Reshaping a nanobody against a DUF4160 protein

Our starting design is a nanobody that rests its CDR2 and CDR3 loops, along with part of its framework, against the strands and loops of a DUF4160 domain-containing protein from a Flavobacteriales bacterium. Every structure and binding outcome we discuss is a computer prediction rather than a measurement.

Here is the target: MAPKAIKPDVEGYAFYFWSEEGAEPPHVHVNKGDGHAKWWLLPEPVEVYSYGFKKQERKRIYELINTHHGTIIKAWNSHFKRQ

And here is the starting nanobody: QVQLQESGGGLVQAGGSLRLSCAASGSTISGFAAGWYRQAPGKEREFVATILSNGKTYYADSVKGRFTISRDNAKNTVYLQMNSLKPEDTAVYYCAVTDPRRFSGGRPAEYWGQGTQVTVSS

Computed backbone of the complex, before any changes:
Amino acid sequence: MAPKAIKPDVEGYAFYFWSEEGAEPPHVHVNKGDGHAKWWLLPEPVEVYSYGFKKQERKRIYELINTHHGTIIKAWNSHFKRQ
Amino acid sequence: QVQLQESGGGLVQAGGSLRLSCAASGSTISGFAAGWYRQAPGKEREFVATILSNGKTYYADSVKGRFTISRDNAKNTVYLQMNSLKPEDTAVYYCAVTDPRRFSGGRPAEYWGQGTQVTVSS
């Protein structure tokens, strides 16, 4: 089961982690419908890949990641950096 | 589908340089995210570097300023230039690519090479 980085979903976008990716730098996966994306979080959000999202959706995802930046990082640390 | 073959590893003295290559076959990887990871004996695999399809790059803090990831889409190949090597860089280095257009089980397809050994002596 993929843990959610933000609860509940925001504007239909699911923000989540893949359990086996804890060795990577902090990042988040985004899903809505057929759209999928991966974003690094530090030192600032950067799109790693995006598929199935239109330009406006990619811009909105960026804005949402910035708005929720601290929450997502706290969720990453809580899930992967135990102790 | 996509097969990755790393090359360019070997034995080098501290302060030296190596250039790793990751040749892809089976499909064009120009639209994929590509990266290098490494694993030393007894340690967890760690991220080294990534290069996006638009050419943006990201590095682990431990290699920043010493390593450079690049890609040559015409040769379907990803490179890792490793300078100022240290004994702690000793590891098996893996190339990996992610195809976001092929999704199965909620995950994009990932392809990994078999790895190439880098040994840095003091």

We number sequentially along each chain, without an antibody numbering scheme. On one side of the interface, the binder's F47, T50 and Y58 gather around target W40, while its L52 and K56 lie against target V48 and V46. On the other, CDR3 covers the target's Y49, Y51 and H36. Binder R107 forms a salt bridge with target E20, and binder E110 sits near target E21. Each candidate changes the best design so far and is compared with it.

We begin with A33V, Y58E and R107N, which are predicted to be unfavorable for binding. The binder no longer has a reliable pose. Its Y58 had packed against target W40 and V46, a hydrophobic surface ill suited to glutamate, and asparagine cannot replace the salt bridge from R107 to target E20. Valine also enlarges position 33, which only grazed target V48. Any of these could contribute, and we keep none.

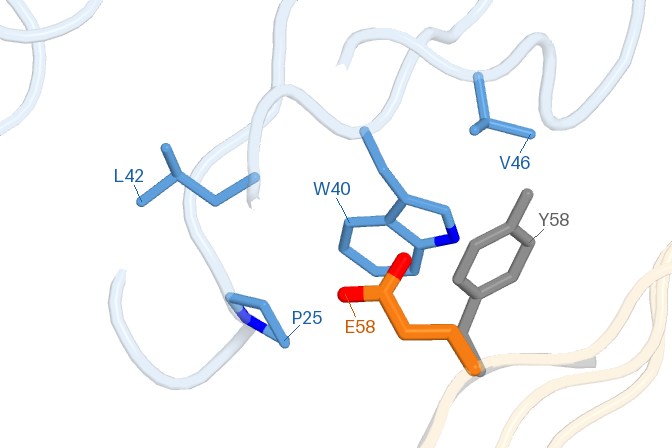
Y58E is laid onto the earlier pose near target P25, W40, L42 and V46, with the old side chain gray, the new one orange and target residues blue. Throughout, dashed lines are the polar contacts of just the one model drawn; the text follows the consensus of the predictions, so the two can differ.

Once A33G, L52Y and R101H are introduced, the nanobody becomes a weaker binder in the prediction. Its placement is uncertain, so we reason from the old contacts. Tyrosine may be too bulky where L52 met target V48, histidine may not reach target Y51 as R101 did, and glycine may loosen CDR1. The starting design stays.

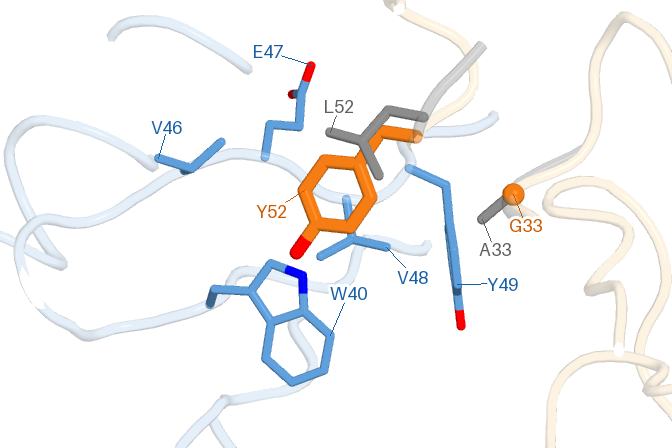
L52Y and A33G are overlaid on the earlier pose near target V46, E47, V48 and Y49.

The bottom line on L52H, Y58R and F103L is poorer predicted binding. No dependable pose emerges. Polar side chains replace the binder's leucine against target V48 and its tyrosine against target W40, while position 103 loses the ring that lay on target H36. Poorer packing is a plausible cause, and we set these changes aside.

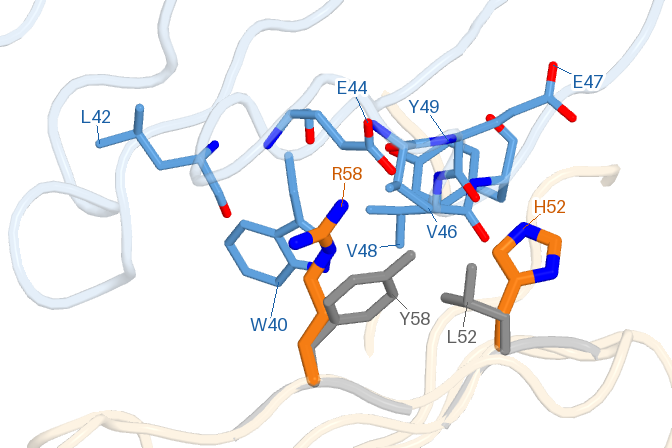
Y58R and L52H are superimposed on the earlier pose near target W40, L42, V46 and V48.

For this target, F32L, L52G and E110Y are predicted to be strongly favorable. Binder E110 had placed a negative charge near target E21. Tyrosine removes that charge, packs against target E20 and hydrogen bonds to target K38.

Glycine at 52 hardly reaches target V48, but its neighbor S53 now makes a backbone-to-backbone hydrogen bond with that residue and rests on target Y49. Binder T50 also gains a hydrogen bond to target W40. Removing the leucine may let CDR2 approach the target's strand more closely. Position 32 has no consistent contact before or after. We cannot divide the credit, and all three changes carry forward.

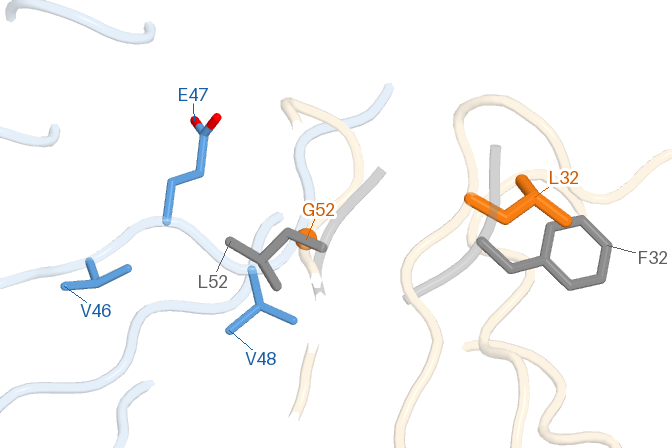
L52G and F32L are shown with target V46, E47 and V48.

With A33I, Y58L and Y110H in place, we get a far weaker predicted binder. The pose becomes unreliable. In the best design so far, Y58 lies against target P25, W40, L42 and V46 and hydrogen bonds to the L42 backbone, which leucine's side chain cannot do. Isoleucine may crowd target V48 and Y49, where A33 now fits, and the shorter histidine at 110 may miss target K38. We keep none of them.

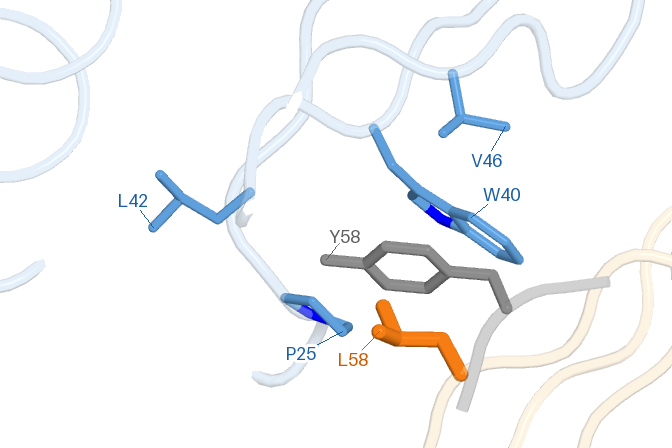
Y58L appears beside target P25, W40, L42 and V46.

For T98W alone, the verdict is much poorer predicted binding. Here the loss of a trustworthy pose belongs to a single change. The binder's threonine packed against target Y49, and the likely explanation is that tryptophan's large double ring does not fit that space. Threonine stays.

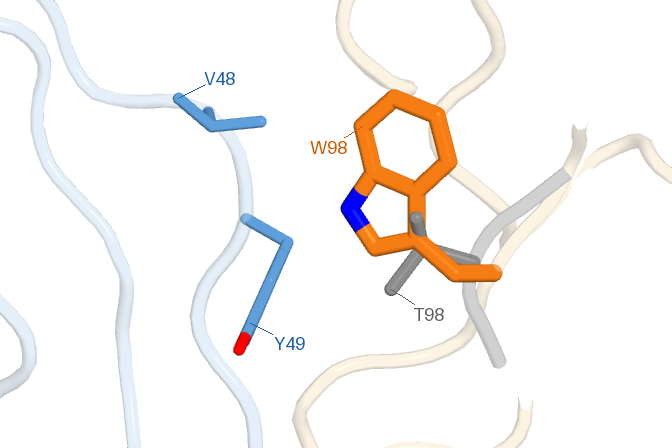
T98W is laid onto the earlier pose beside target V48 and Y49.

Next is T57L, which is computed to favor binding. Neither threonine nor leucine at this CDR2 position touches the target consistently, so direct contacts do not explain the gain. Nearby, binder N54 acquires a hydrogen bond to target E47, which may reflect a small adjustment of the loop. Leucine joins the best design so far.

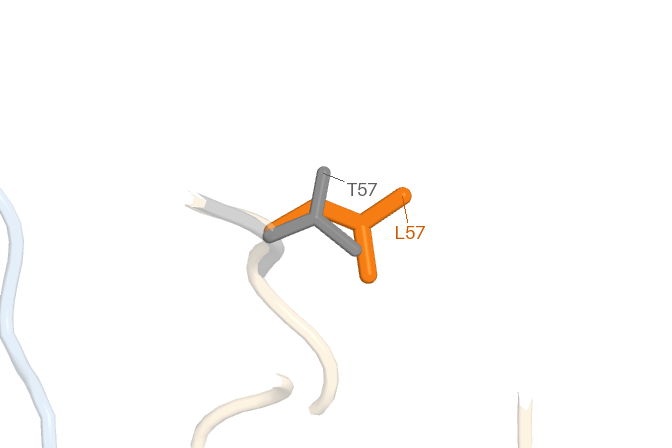
T57L is shown with no target residue close enough to draw.

Introduce S53G, Y58L and F103L, and the nanobody is expected to bind far more weakly. It has no settled pose. Glycine could still make the backbone bond that S53 forms with target V48, but it adds flexibility and has no side chain to rest on target Y49. The leucines remove the binder's rings from target W40 and H36, possibly loosening both sides of the interface. These changes are dropped.

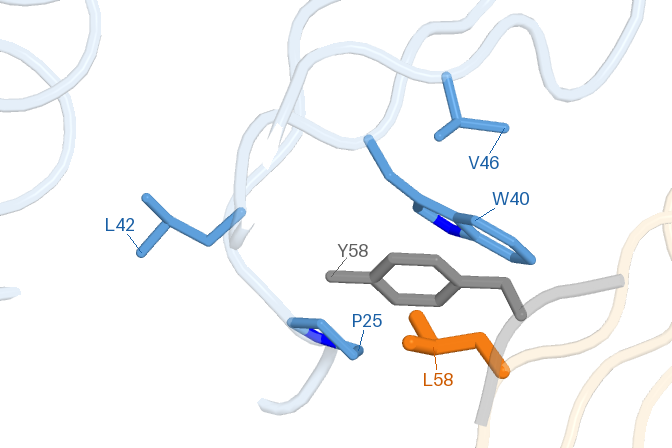
Y58L is drawn among target P25, W40, L42 and V46.

The upshot of A34M, T98V and G105R is improved predicted binding. Valine is about the size of threonine but nonpolar. At 98 it keeps the contact with target Y49, adds packing on target Y51 and hydrogen bonds to that residue through its backbone. Beside the tryptophan result, this suggests a snug site for a compact side chain. Position 105, previously without lasting contacts, now lays an arginine against target W18 and forms a salt bridge with target E20. Position 34 has no regular contact either way.

Elsewhere, binder A33 gains a backbone hydrogen bond to target Y51, and framework Y37 meets target E21. Some packing is lost, between binder T50 and target W40, binder P100 and target Y49, and binder R101 and target Y51. No change is isolated, and all three carry forward.

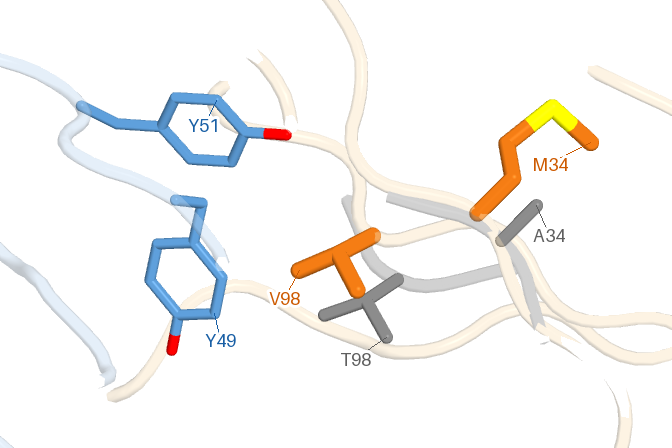
T98V and A34M are shown with target Y49 and Y51.

The combination of G52L, Y58D and G106P is predicted to be strongly unfavorable. We cannot place the binder with confidence. Leucine restores bulk beside target E47 and V48, and aspartate puts a short, charged group where Y58 covered the hydrophobic patch around target W40. Proline restricts CDR3 where G106 brushed target H36. Each is a possible cause, and none is kept.

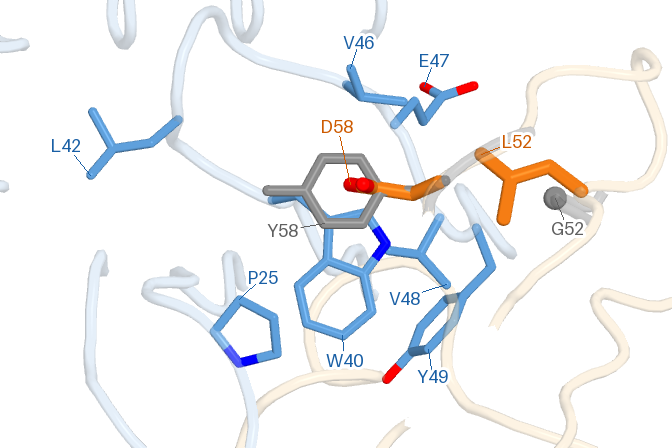
Y58D and G52L are overlaid on the earlier pose near target W40, L42, V46 and V48.

After G52E, S53N and Y58H, the nanobody becomes a much weaker binder in the model. Its position is again uncertain. Glutamate adds both bulk and a like charge near target E47. Asparagine may disturb the fit of S53 against target V48, Y49 and Y51, and histidine at 58 may fall short of the target L42 backbone. The best design so far is unchanged.

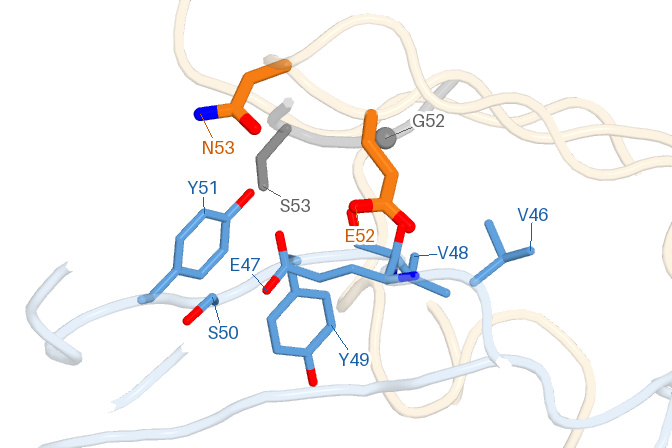
S53N and G52E are superimposed on the earlier pose along target V46 to Y51.

For L32G, P100Q and Y110D, the bottom line is far poorer predicted binding. No convincing pose remains. Binder Y110 now packs on target E21 while bonding to target K38, so aspartate would return a negative charge to an acidic neighborhood. Glutamine removes the proline ring resting on target Y51, and glycine removes the light touch of L32 on that same residue. We discard the set.

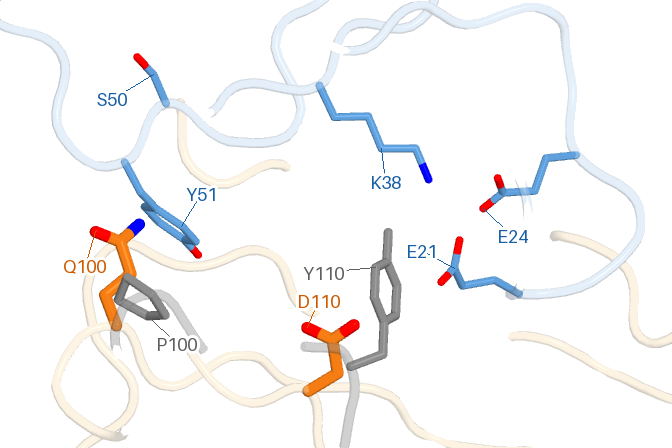
Y110D and P100Q are laid onto the earlier pose near target E21, E24, K38 and Y51.

Taken together, G52L, R105G and Y110E are computed to be highly unfavorable. All three restore starting residues, and the pose becomes doubtful. The binder gives up the arginine that paired with target E20, regains a negative charge near target E21 and refills the space beside target V48. That fits our reading of the earlier gains without ranking their causes. The reversals are not kept.

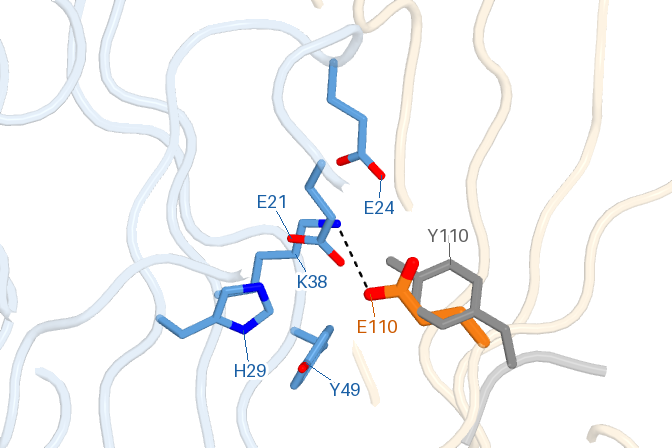
Y110E is shown with target E21, E24, H29, K38 and Y49.

Once P100R, R107L and Y110Q go in, we have a far weaker predicted binder. The model finds no firm placement. By now binder R107 packs on target Y16 and W18 and hydrogen bonds to Y16, a bond leucine cannot supply. Arginine replaces the compact proline against target Y51, and glutamine at 110, though uncharged, lacks the ring that lay on target E21. These changes are also left behind.

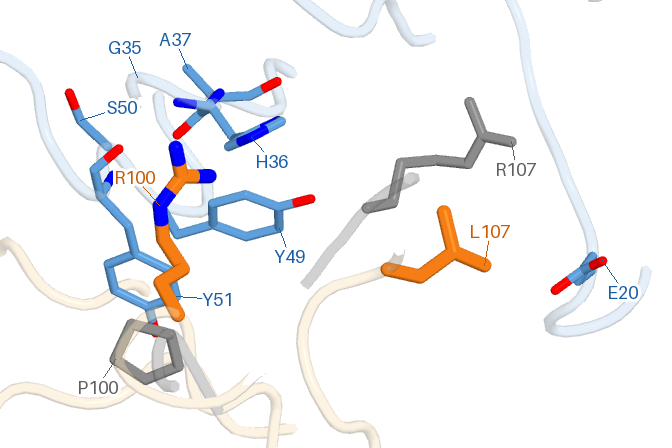
R107L and P100R are overlaid on the earlier pose near target E20, H36, Y49 and Y51.

The net result of L32Y, G106E and R107S is much poorer predicted binding. The pose is too uncertain to give new contacts. Serine is probably too short to replace R107 against target Y16 and W18. Glutamate at 106 and tyrosine at 32 add bulk where the binder only skimmed target H36 and Y51, respectively, and may crowd the loops. We retain none.

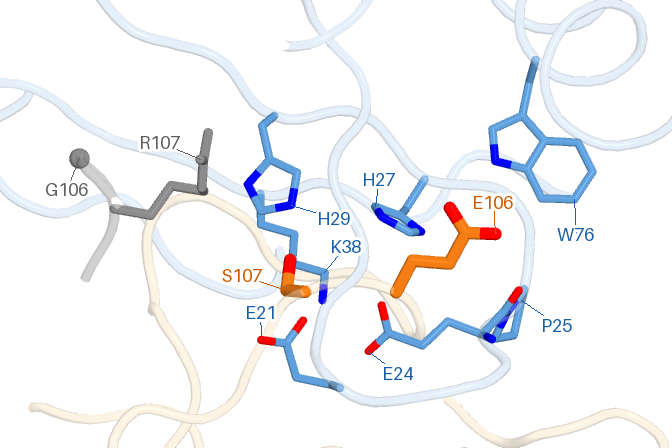
R107S and G106E are superimposed on the earlier pose near target E21, E24, H29 and K38.

As for L32M, G52K and G106P, the prediction is strongly unfavorable. The binder lacks a well-defined pose. Lysine could complement target E47 in charge, but its length may obstruct the approach to target V48. Proline may distort CDR3 near target H36, and the slight contact with target Y51 tells us little about methionine at 32. The best design so far stands.

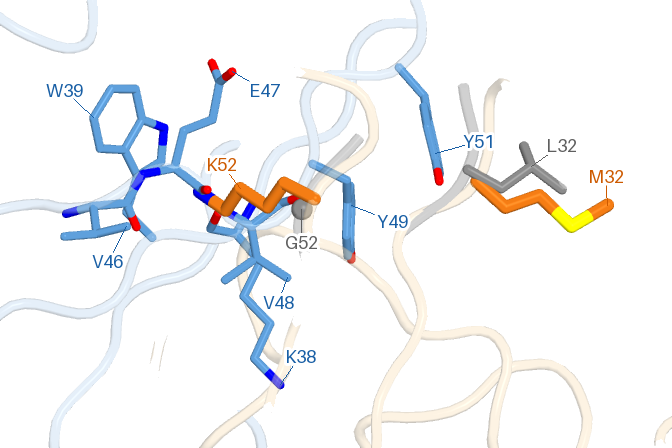
L32M and G52K are laid onto the earlier pose near target E47, V48, Y49 and Y51.

The overall best design therefore carries F32L, A34M, L52G, T57L, T98V, G105R and E110Y. It has a confidently modelled interface and is predicted to bind far better than the start.

Its sequence is: QVQLQESGGGLVQAGGSLRLSCAASGSTISGLAMGWYRQAPGKEREFVATIGSNGKLYYADSVKGRFTISRDNAKNTVYLQMNSLKPEDTAVYYCAVVDPRRFSRGRPAYYWGQGTQVTVSS

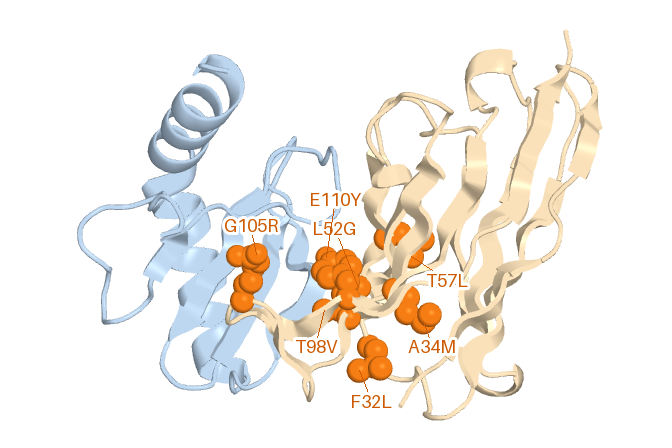
The final complex shows the target in pale blue, the binder in pale orange and the side chains that differ from the start as orange spheres.

So what does this target want? Along its stretch from V46 to Y51, the predictions favor a close approach with backbone hydrogen bonds, made by binder A33, S53 and V98, with glycine at 52 and proline at 100. At the hydrophobic patch around target W40, they favor the binder's F47 and Y58, the tyrosine supplying both a ring and a hydrogen bond. Binder F103 and P108 cover target H36.

Around the target's Y16, W18 and acidic loop from E20 to E24, the predictions favor arginines at binder positions 105 and 107 and tyrosine at 110. The framework helps hold that loop through Y37, E44, R45, F47 and W112. Leucine at 57 is also favored, apparently indirectly.

The clearest thing to avoid is tryptophan at binder position 98. The predictions also argue against bulk at 52, negative charge at 110, and replacing Y58 or R107, though those lessons come from changes made in groups.